Mutational analysis of a nanobody designed against a glycosyltransferase

The target is a glycosyltransferase from Alphaproteobacteria, possibly a single domain of the enzyme.

Target sequence: MNRRPEGFEKPRIVPPAKQVPDLSFVIPAFNEAGNIARTVAQVEAHARRLVPSFEIIIVDDGSLDGTFEESRELCARYPLRVLRLSRNFGKEHAIMAGLERTVGSAVVILDADLQEPLFHLET

Starting nanobody, numbered sequentially like the target: QVQLQESGGGLVQPGGSLRLSCAASGRNFSIKMASWFRQAPGKEREFVAVANWVRGVRFYADSVQGRFTVSRDDAKNTVYLQMNSLKPEDTAVYYCAILVEVGPTRSEFYWGQGTQVTVSS

Computed backbone of the complex, before any changes:
Amino acid sequence: MNRRPEGFEKPRIVPPAKQVPDLSFVIPAFNEAGNIARTVAQVEAHARRLVPSFEIIIVDDGSLDGTFEESRELCARYPLRVLRLSRNFGKEHAIMAGLERTVGSAVVILDADLQEPLFHLET
Amino acid sequence: QVQLQESGGGLVQPGGSLRLSCAASGRNFSIKMASWFRQAPGKEREFVAVANWVRGVRFYADSVQGRFTVSRDDAKNTVYLQMNSLKPEDTAVYYCAILVEVGPTRSEFYWGQGTQVTVSS
């Protein structure tokens, strides 16, 4: 009798150590509840047109509203990580925290309210 | 505890060059990453450049790409911003920010008080 293995063992694929996203987006946020979902959706839409791979890092700079919770919920739908700072330290501190965590080949820094254009190129 | 001192600012003509220095002093630290920010009169502080020595990468704002270079001298615990082909639009107070490792699981963020760069014809 032919014994058939379960046949559903997935191949173990170890990514190469040097596979990185093409772009990392850093978005410092302080009291941006109600804005952050729109911002992430717009960043995702633009990034998808520009590069095959990307990551988004939201840095919650100690918000007092629902910014962290809203950002965290978005992680299920987007290639997104959220860093929460213990208190408000200021935009530059939040940018530095985000930059330290980026792994992409290039970086784009955006305000959470999207007052700057999303189509600036880093190359 | 780490302290930062920026220096090297001043008045320069358009097309000129300056090198800013950010000297770090203290005990038992290593510099993981350093950034430069600047603030022009009436504007918000903006990102200029970052060097991440853990990843071995550097990133620059579009407005300075190809003109500015971040480097360091590990023996002196000093980070530099080399600014070439300076333009009047580069006039600002420049701030150094450094992320240091002070223990196996502890990183701390420090910044200096700024140095003025004026590019004027």

All structures and binding effects described here are computed predictions rather than measurements.

1. Taken alone, the M33V/V57L variant is predicted to bind less tightly than the starting design, which remains the reference. In the reference, CDR1 residue Met33 lies against the target's Met96, Leu99 and Glu100, while Val57 in CDR2 makes no lasting contact. The variant has no reliably predicted pose. Valine may be too short to cover the surface that methionine reaches, but the two mutations cannot be separated.

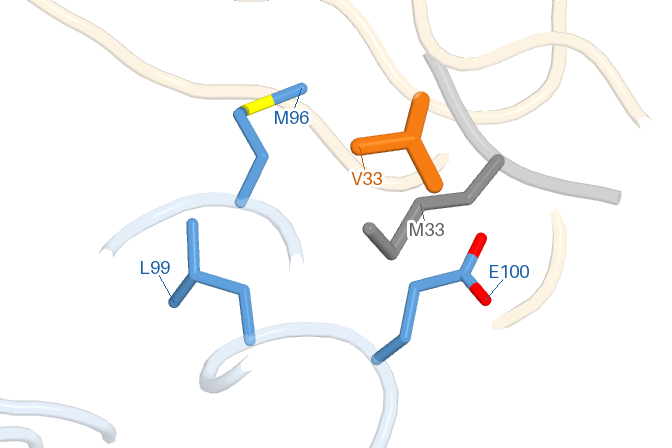
M33V beside target Met96, Leu99 and Glu100, with the old side chain in gray, the new in orange and the target's residues in blue. Throughout, dashed lines are the polar contacts of just the one model drawn; the discussion ignores those that don't recur across predictions.

2. Under M33F/S35W/L99R, predicted affinity falls sharply, and the variant is discarded. The binder's Met33 and Ser35 both meet target Met96, and its CDR3 residue Leu99 rests on target Glu100. Arginine could in principle pair with that glutamate, but no dependable pose emerges. Two aromatic rings introduced around Met96 may overfill the site.

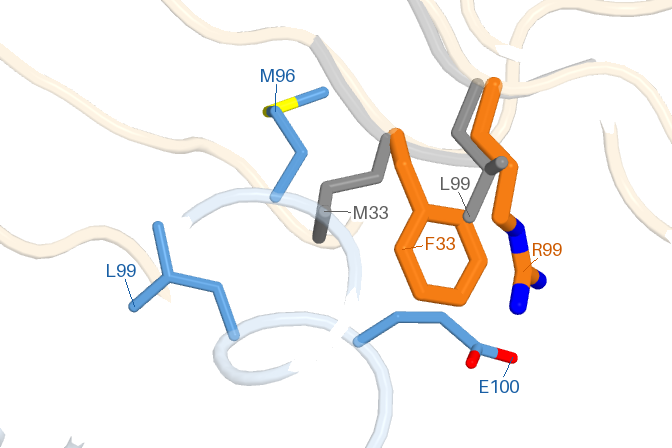
M33F and L99R, overlaid on the earlier pose, with target Met96, Leu99 and Glu100.

3. The prediction for S35T places it far below the reference, which is retained. Threonine keeps the hydroxyl of Ser35 and adds only a methyl group, yet the model can no longer position the binder with confidence. Because this is a single mutation, it suggests that the space against target Met96 tolerates a branch near the backbone poorly.

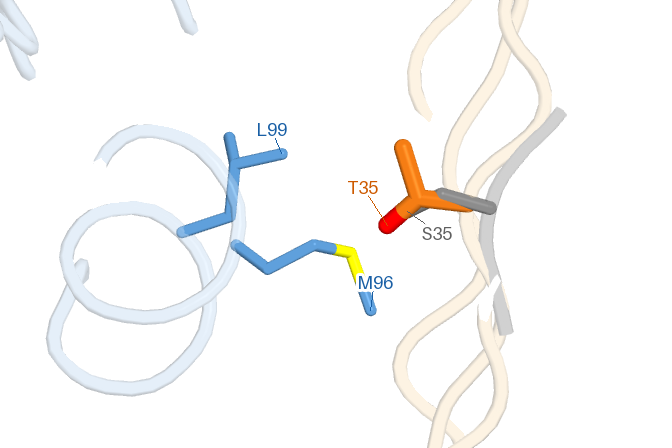
S35T, overlaid on the earlier pose, with target Met96 and Leu99.

4. When evaluated, R106D/S107P/F109L improves predicted binding, and it becomes the reference. Neither Arg106 nor Ser107 engages the target steadily, but their replacements in CDR3 both do, in a shifted pose. Asp106 hydrogen-bonds to the side chain and backbone of target Ser86 and packs against that residue and Phe89. Pro107 rests on target Ala97 and forms a backbone hydrogen bond to His93, while Leu109 keeps the phenylalanine's contacts with target His93 and Met96.

In the framework, Phe47 gains target Ile95 and Met96 and Glu46 gains Phe119, whereas Phe37 loses Met96 and Arg45 loses Glu92. The improvement plausibly comes from anchoring more of CDR3, with proline stiffening the loop, although it cannot be assigned to any one mutation.

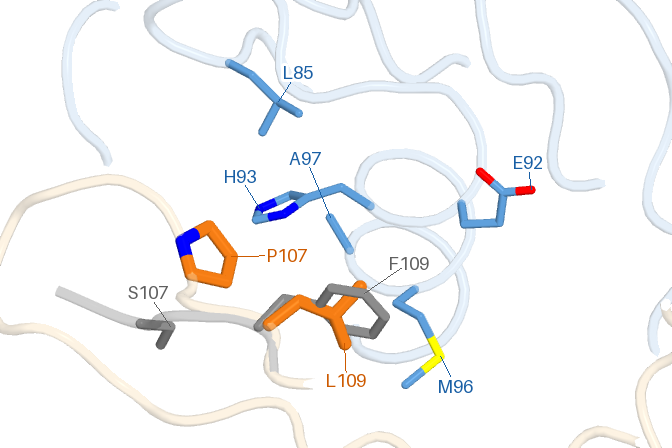
F109L and S107P, with the old binder overlaid on the new pose, near target Leu85, Glu92, His93, Met96 and Ala97.

5. In the modelled complex, E101R binds more favorably than the reference and replaces it. Glu101 in CDR3 has no stable partner, whereas arginine forms a salt bridge with target Glu100. Opposite charges are now paired, which appears to outweigh the proximity of the target's own Arg101. The binder's Arg45 also regains target Glu92 and Val50 reaches Met96, while the contacts just acquired by Glu46 and Phe47 disappear.

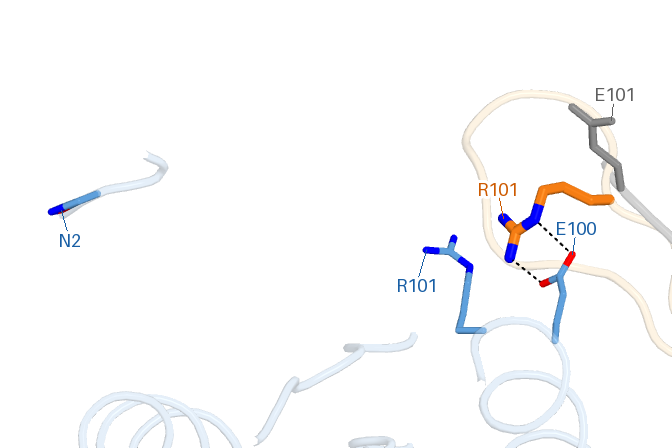
E101R with target Asn2, Glu100 and Arg101.

6. On its own, D106N is expected to bind less tightly than the reference, so aspartate stays. Asparagine has almost the same shape but holds neither the hydrogen bonds to target Ser86 nor the packing on Phe89. The likely reason is that a charged carboxylate accepts hydrogen bonds from this loop more strongly than a neutral amide does. Elsewhere, the binder's Glu46 recovers target Phe119 and Val50 leaves Met96.

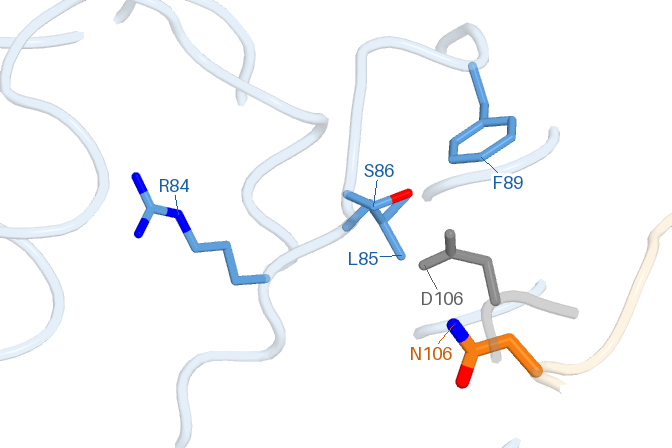
D106N with target Arg84, Leu85, Ser86 and Phe89.

7. Under P107Y/L109F, computed affinity drops steeply, and neither mutation is kept. The binder's Pro107 and Leu109 normally sit along the target helix at His93, Met96 and Ala97, but the variant yields no trustworthy pose. Phe109 was accommodated in the starting design, so it is not inherently excluded. The loss of proline, or the bulk of two rings together, may unsettle the loop.

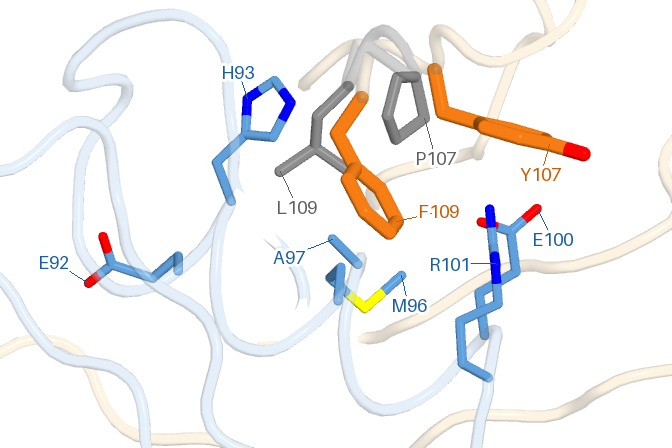
P107Y and L109F, overlaid on the earlier pose, near target His93, Met96 and Ala97.

8. Modelling ranks N52R/R58Y/L99I well below the reference, which stands. In CDR2, Asn52 only grazes target Leu99 and Glu100, and Arg58 is similarly marginal at Glu122 and Thr123. The binder's Leu99 is more engaged, packing on target Met96 and Glu100. Larger or differently branched side chains could disturb this arrangement, but without a credible pose the cause remains unresolved.

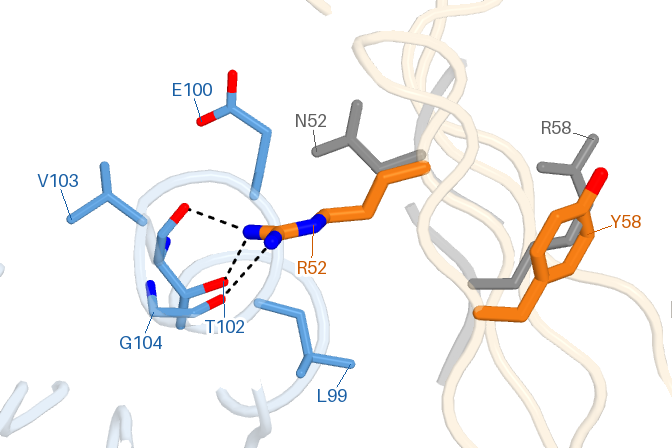
N52R and R58Y near target Leu99, Glu100, Thr102, Val103 and Gly104.

9. On evaluation, S35P/F59Y/L109S weakens predicted binding and is set aside. Pro35 still touches target Met96, as serine does. In CDR2, Tyr59 keeps the phenylalanine's packing on target Ala106, Val107 and Leu121 to Thr123, and adds hydrogen bonds to Thr102 and the Gly104 backbone, though the binder's Arg55 loses its own bond to Gly104. Ser109 exchanges leucine's packing on target His93 and Met96 for a hydrogen bond to His93. The new polar contacts may not repay the lost nonpolar cover, but the contribution of each mutation is unknown.

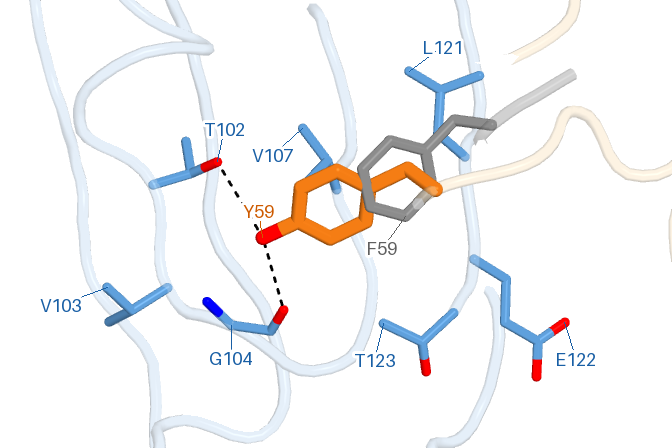
F59Y with target Thr102, Gly104, Val107, Leu121, Glu122 and Thr123.

10. In the predicted complex, D106F/L109Y binds much less favorably than the reference and is not adopted. Phenylalanine cannot reproduce the hydrogen bonds from Asp106 to target Ser86, and tyrosine brings a larger, more polar group to the site where Leu109 meets target His93 and Met96. Either could contribute, and the binder's placement is too uncertain to distinguish them.

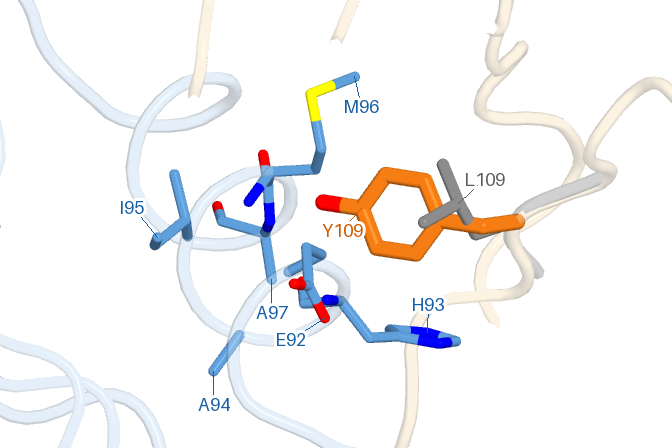
L109Y, overlaid on the earlier pose, near target Glu92, His93, Met96 and Ala97.

11. By itself, K32R is predicted to bind less tightly than the reference, and lysine is retained. Lys32 in CDR1 forms a salt bridge with target Glu100 in the starting design but has no persistent contact in the current reference. Arginine merely brushes Glu100, while the binder's Val50 loses target Met96 and Pro107 loses its hydrogen bond to His93. Another basic side chain near Glu100 therefore need not help, and the cost here seems indirect.

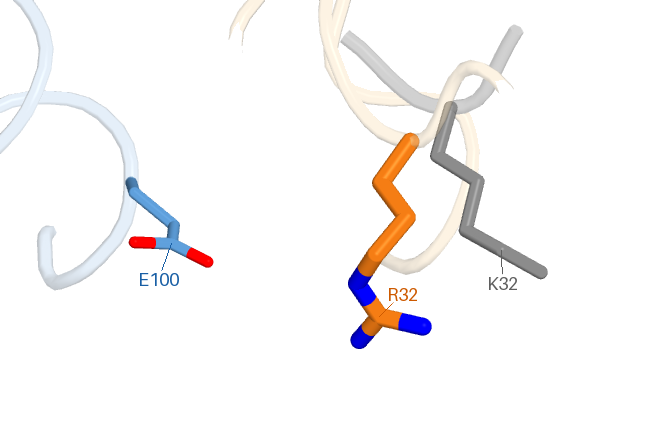
K32R with target Glu100.

12. Under S35D/L99F, expected affinity declines markedly, leaving the reference unchanged. Both original binder residues pack on target Met96, with Leu99 also reaching Glu100, and the variant finds no well-defined pose. Burying a carboxylate against methionine would be costly, and a phenyl ring nearby could add crowding, though neither explanation is tested separately.

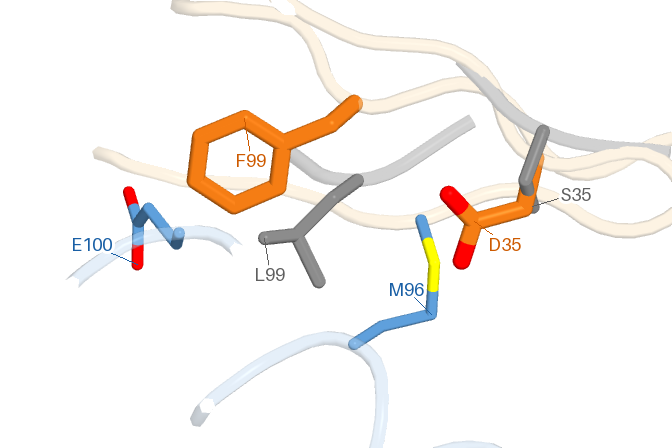
L99F and S35D, overlaid on the earlier pose, with target Met96 and Glu100.

13. The calculation places P107F below the reference, so proline remains. Phenylalanine keeps the contact with target Ala97 and extends to Leu85, but the backbone hydrogen bond to His93 disappears and the pose shifts. The binder's Ser35 leaves target Met96 to hydrogen-bond with His93, Met33 loses target Leu99, and Phe37 and Phe47 pick up His93 and Glu92, respectively. The ring apparently finds extra surface at the expense of the fit along the helix, consistent with the earlier variant carrying tyrosine here.

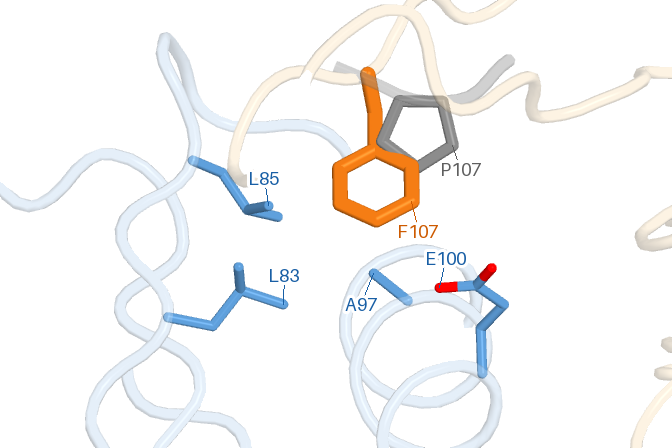
P107F with target Leu83, Leu85, Ala97 and Glu100.

14. When assessed, M33L/L109I strengthens predicted binding and becomes the reference. Each new residue keeps its predecessor's partners: target Met96, Leu99 and Glu100 for Leu33, and target His93 and Met96 for Ile109. Around them, the binder's Phe37 gains target Ile95, its Ala97 gains Met96 and its Val102 gains Glu100. Its Val50 and Leu99 lose Met96, and its Arg101 no longer forms the salt bridge with Glu100. A closer nonpolar fit may explain the gain, although the contacts do not establish this or show which mutation matters more.

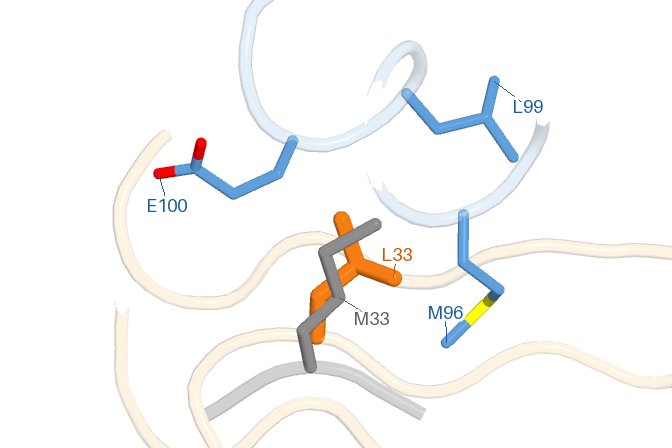
M33L with target Met96, Leu99 and Glu100.

15. In the computed complex, L33I/V102S/T105I binds about as favorably as the reference, which is kept. Ile33 retains target Glu100 but loses Met96 and Leu99, and the binder's Phe37 also loses Met96. In CDR3, Ser102 replaces valine's packing on Glu100 with a hydrogen bond, while Ile105 packs on target Ser86 where threonine only skims Arg84 and Leu85. Gains in CDR3 may offset the reduced cover of the helix.

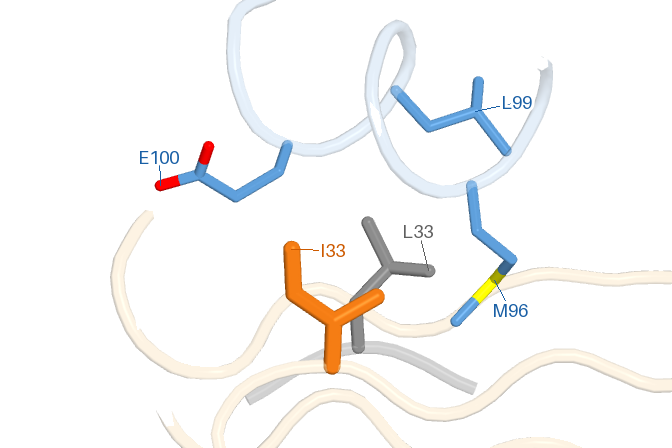
L33I with target Met96, Leu99 and Glu100.

16. Taken as a whole, the L33M/D106R variant is expected to bind far less tightly than the reference, and both reversions are rejected. Met33 keeps all of leucine's partners, but Arg106 loses the aspartate's contacts with target Ser86 and Phe89, and the neighboring Pro107 leaves target Ala97. Position 106 is the likelier cause, since arginine cannot serve as the hydrogen-bond acceptor and D106N was also unfavorable, but a contribution from Met33 is not excluded.

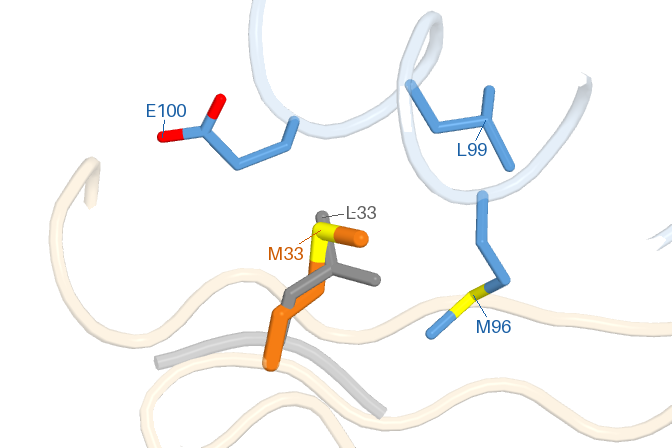
L33M with target Met96, Leu99 and Glu100.

The best design overall is variant 14, which carries M33L/E101R/R106D/S107P/L109I relative to the start. It is predicted to bind far better than the starting nanobody, with moderate confidence in the modelled interface.

Final sequence: QVQLQESGGGLVQPGGSLRLSCAASGRNFSIKLASWFRQAPGKEREFVAVANWVRGVRFYADSVQGRFTVSRDDAKNTVYLQMNSLKPEDTAVYYCAILVRVGPTDPEIYWGQGTQVTVSS

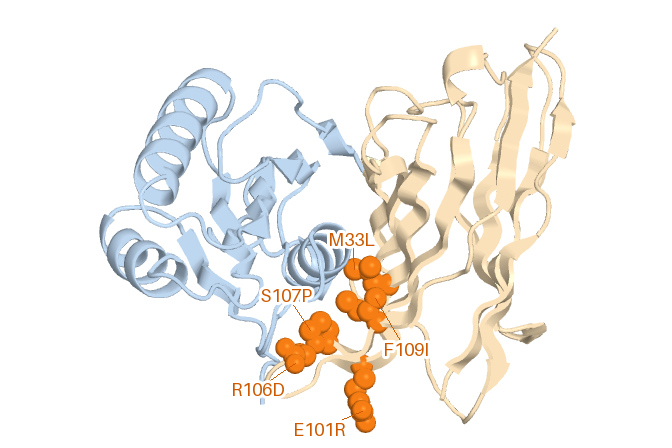
The final complex, with the target in pale blue, the binder in pale orange and side chains that differ from the start as orange spheres.

The predictions favor a binder that covers the target helix from Lys91 to Glu100 with closely fitting, mostly nonpolar side chains. Binder positions 33 and 109 suit medium aliphatic residues, leucine and isoleucine in the best design, alongside a small Ser35 against target Met96 and the binder's Leu99 against Glu100. In CDR3, Asp106 is favored for hydrogen bonding to the target's Ser86 loop, and Pro107 for resting on Ala97. Arginine is preferred to glutamate at binder position 101, although its salt bridge does not persist.

The rest of the interface is carried by framework Phe37, Phe47 and Trp111 packing on the target, Glu44 pairing with target Lys91, Arg55 bonding to the target backbone from Thr102 to Gly104, and Phe59 lying on the strands. Their side-chain preferences were not tested individually.

The single mutations argue against threonine at binder position 35, asparagine at 106, phenylalanine at 107 and arginine at 32. The combined variants suggest, less directly, avoiding added bulk or charge around target Met96 and trading its nonpolar cover for hydrogen bonds.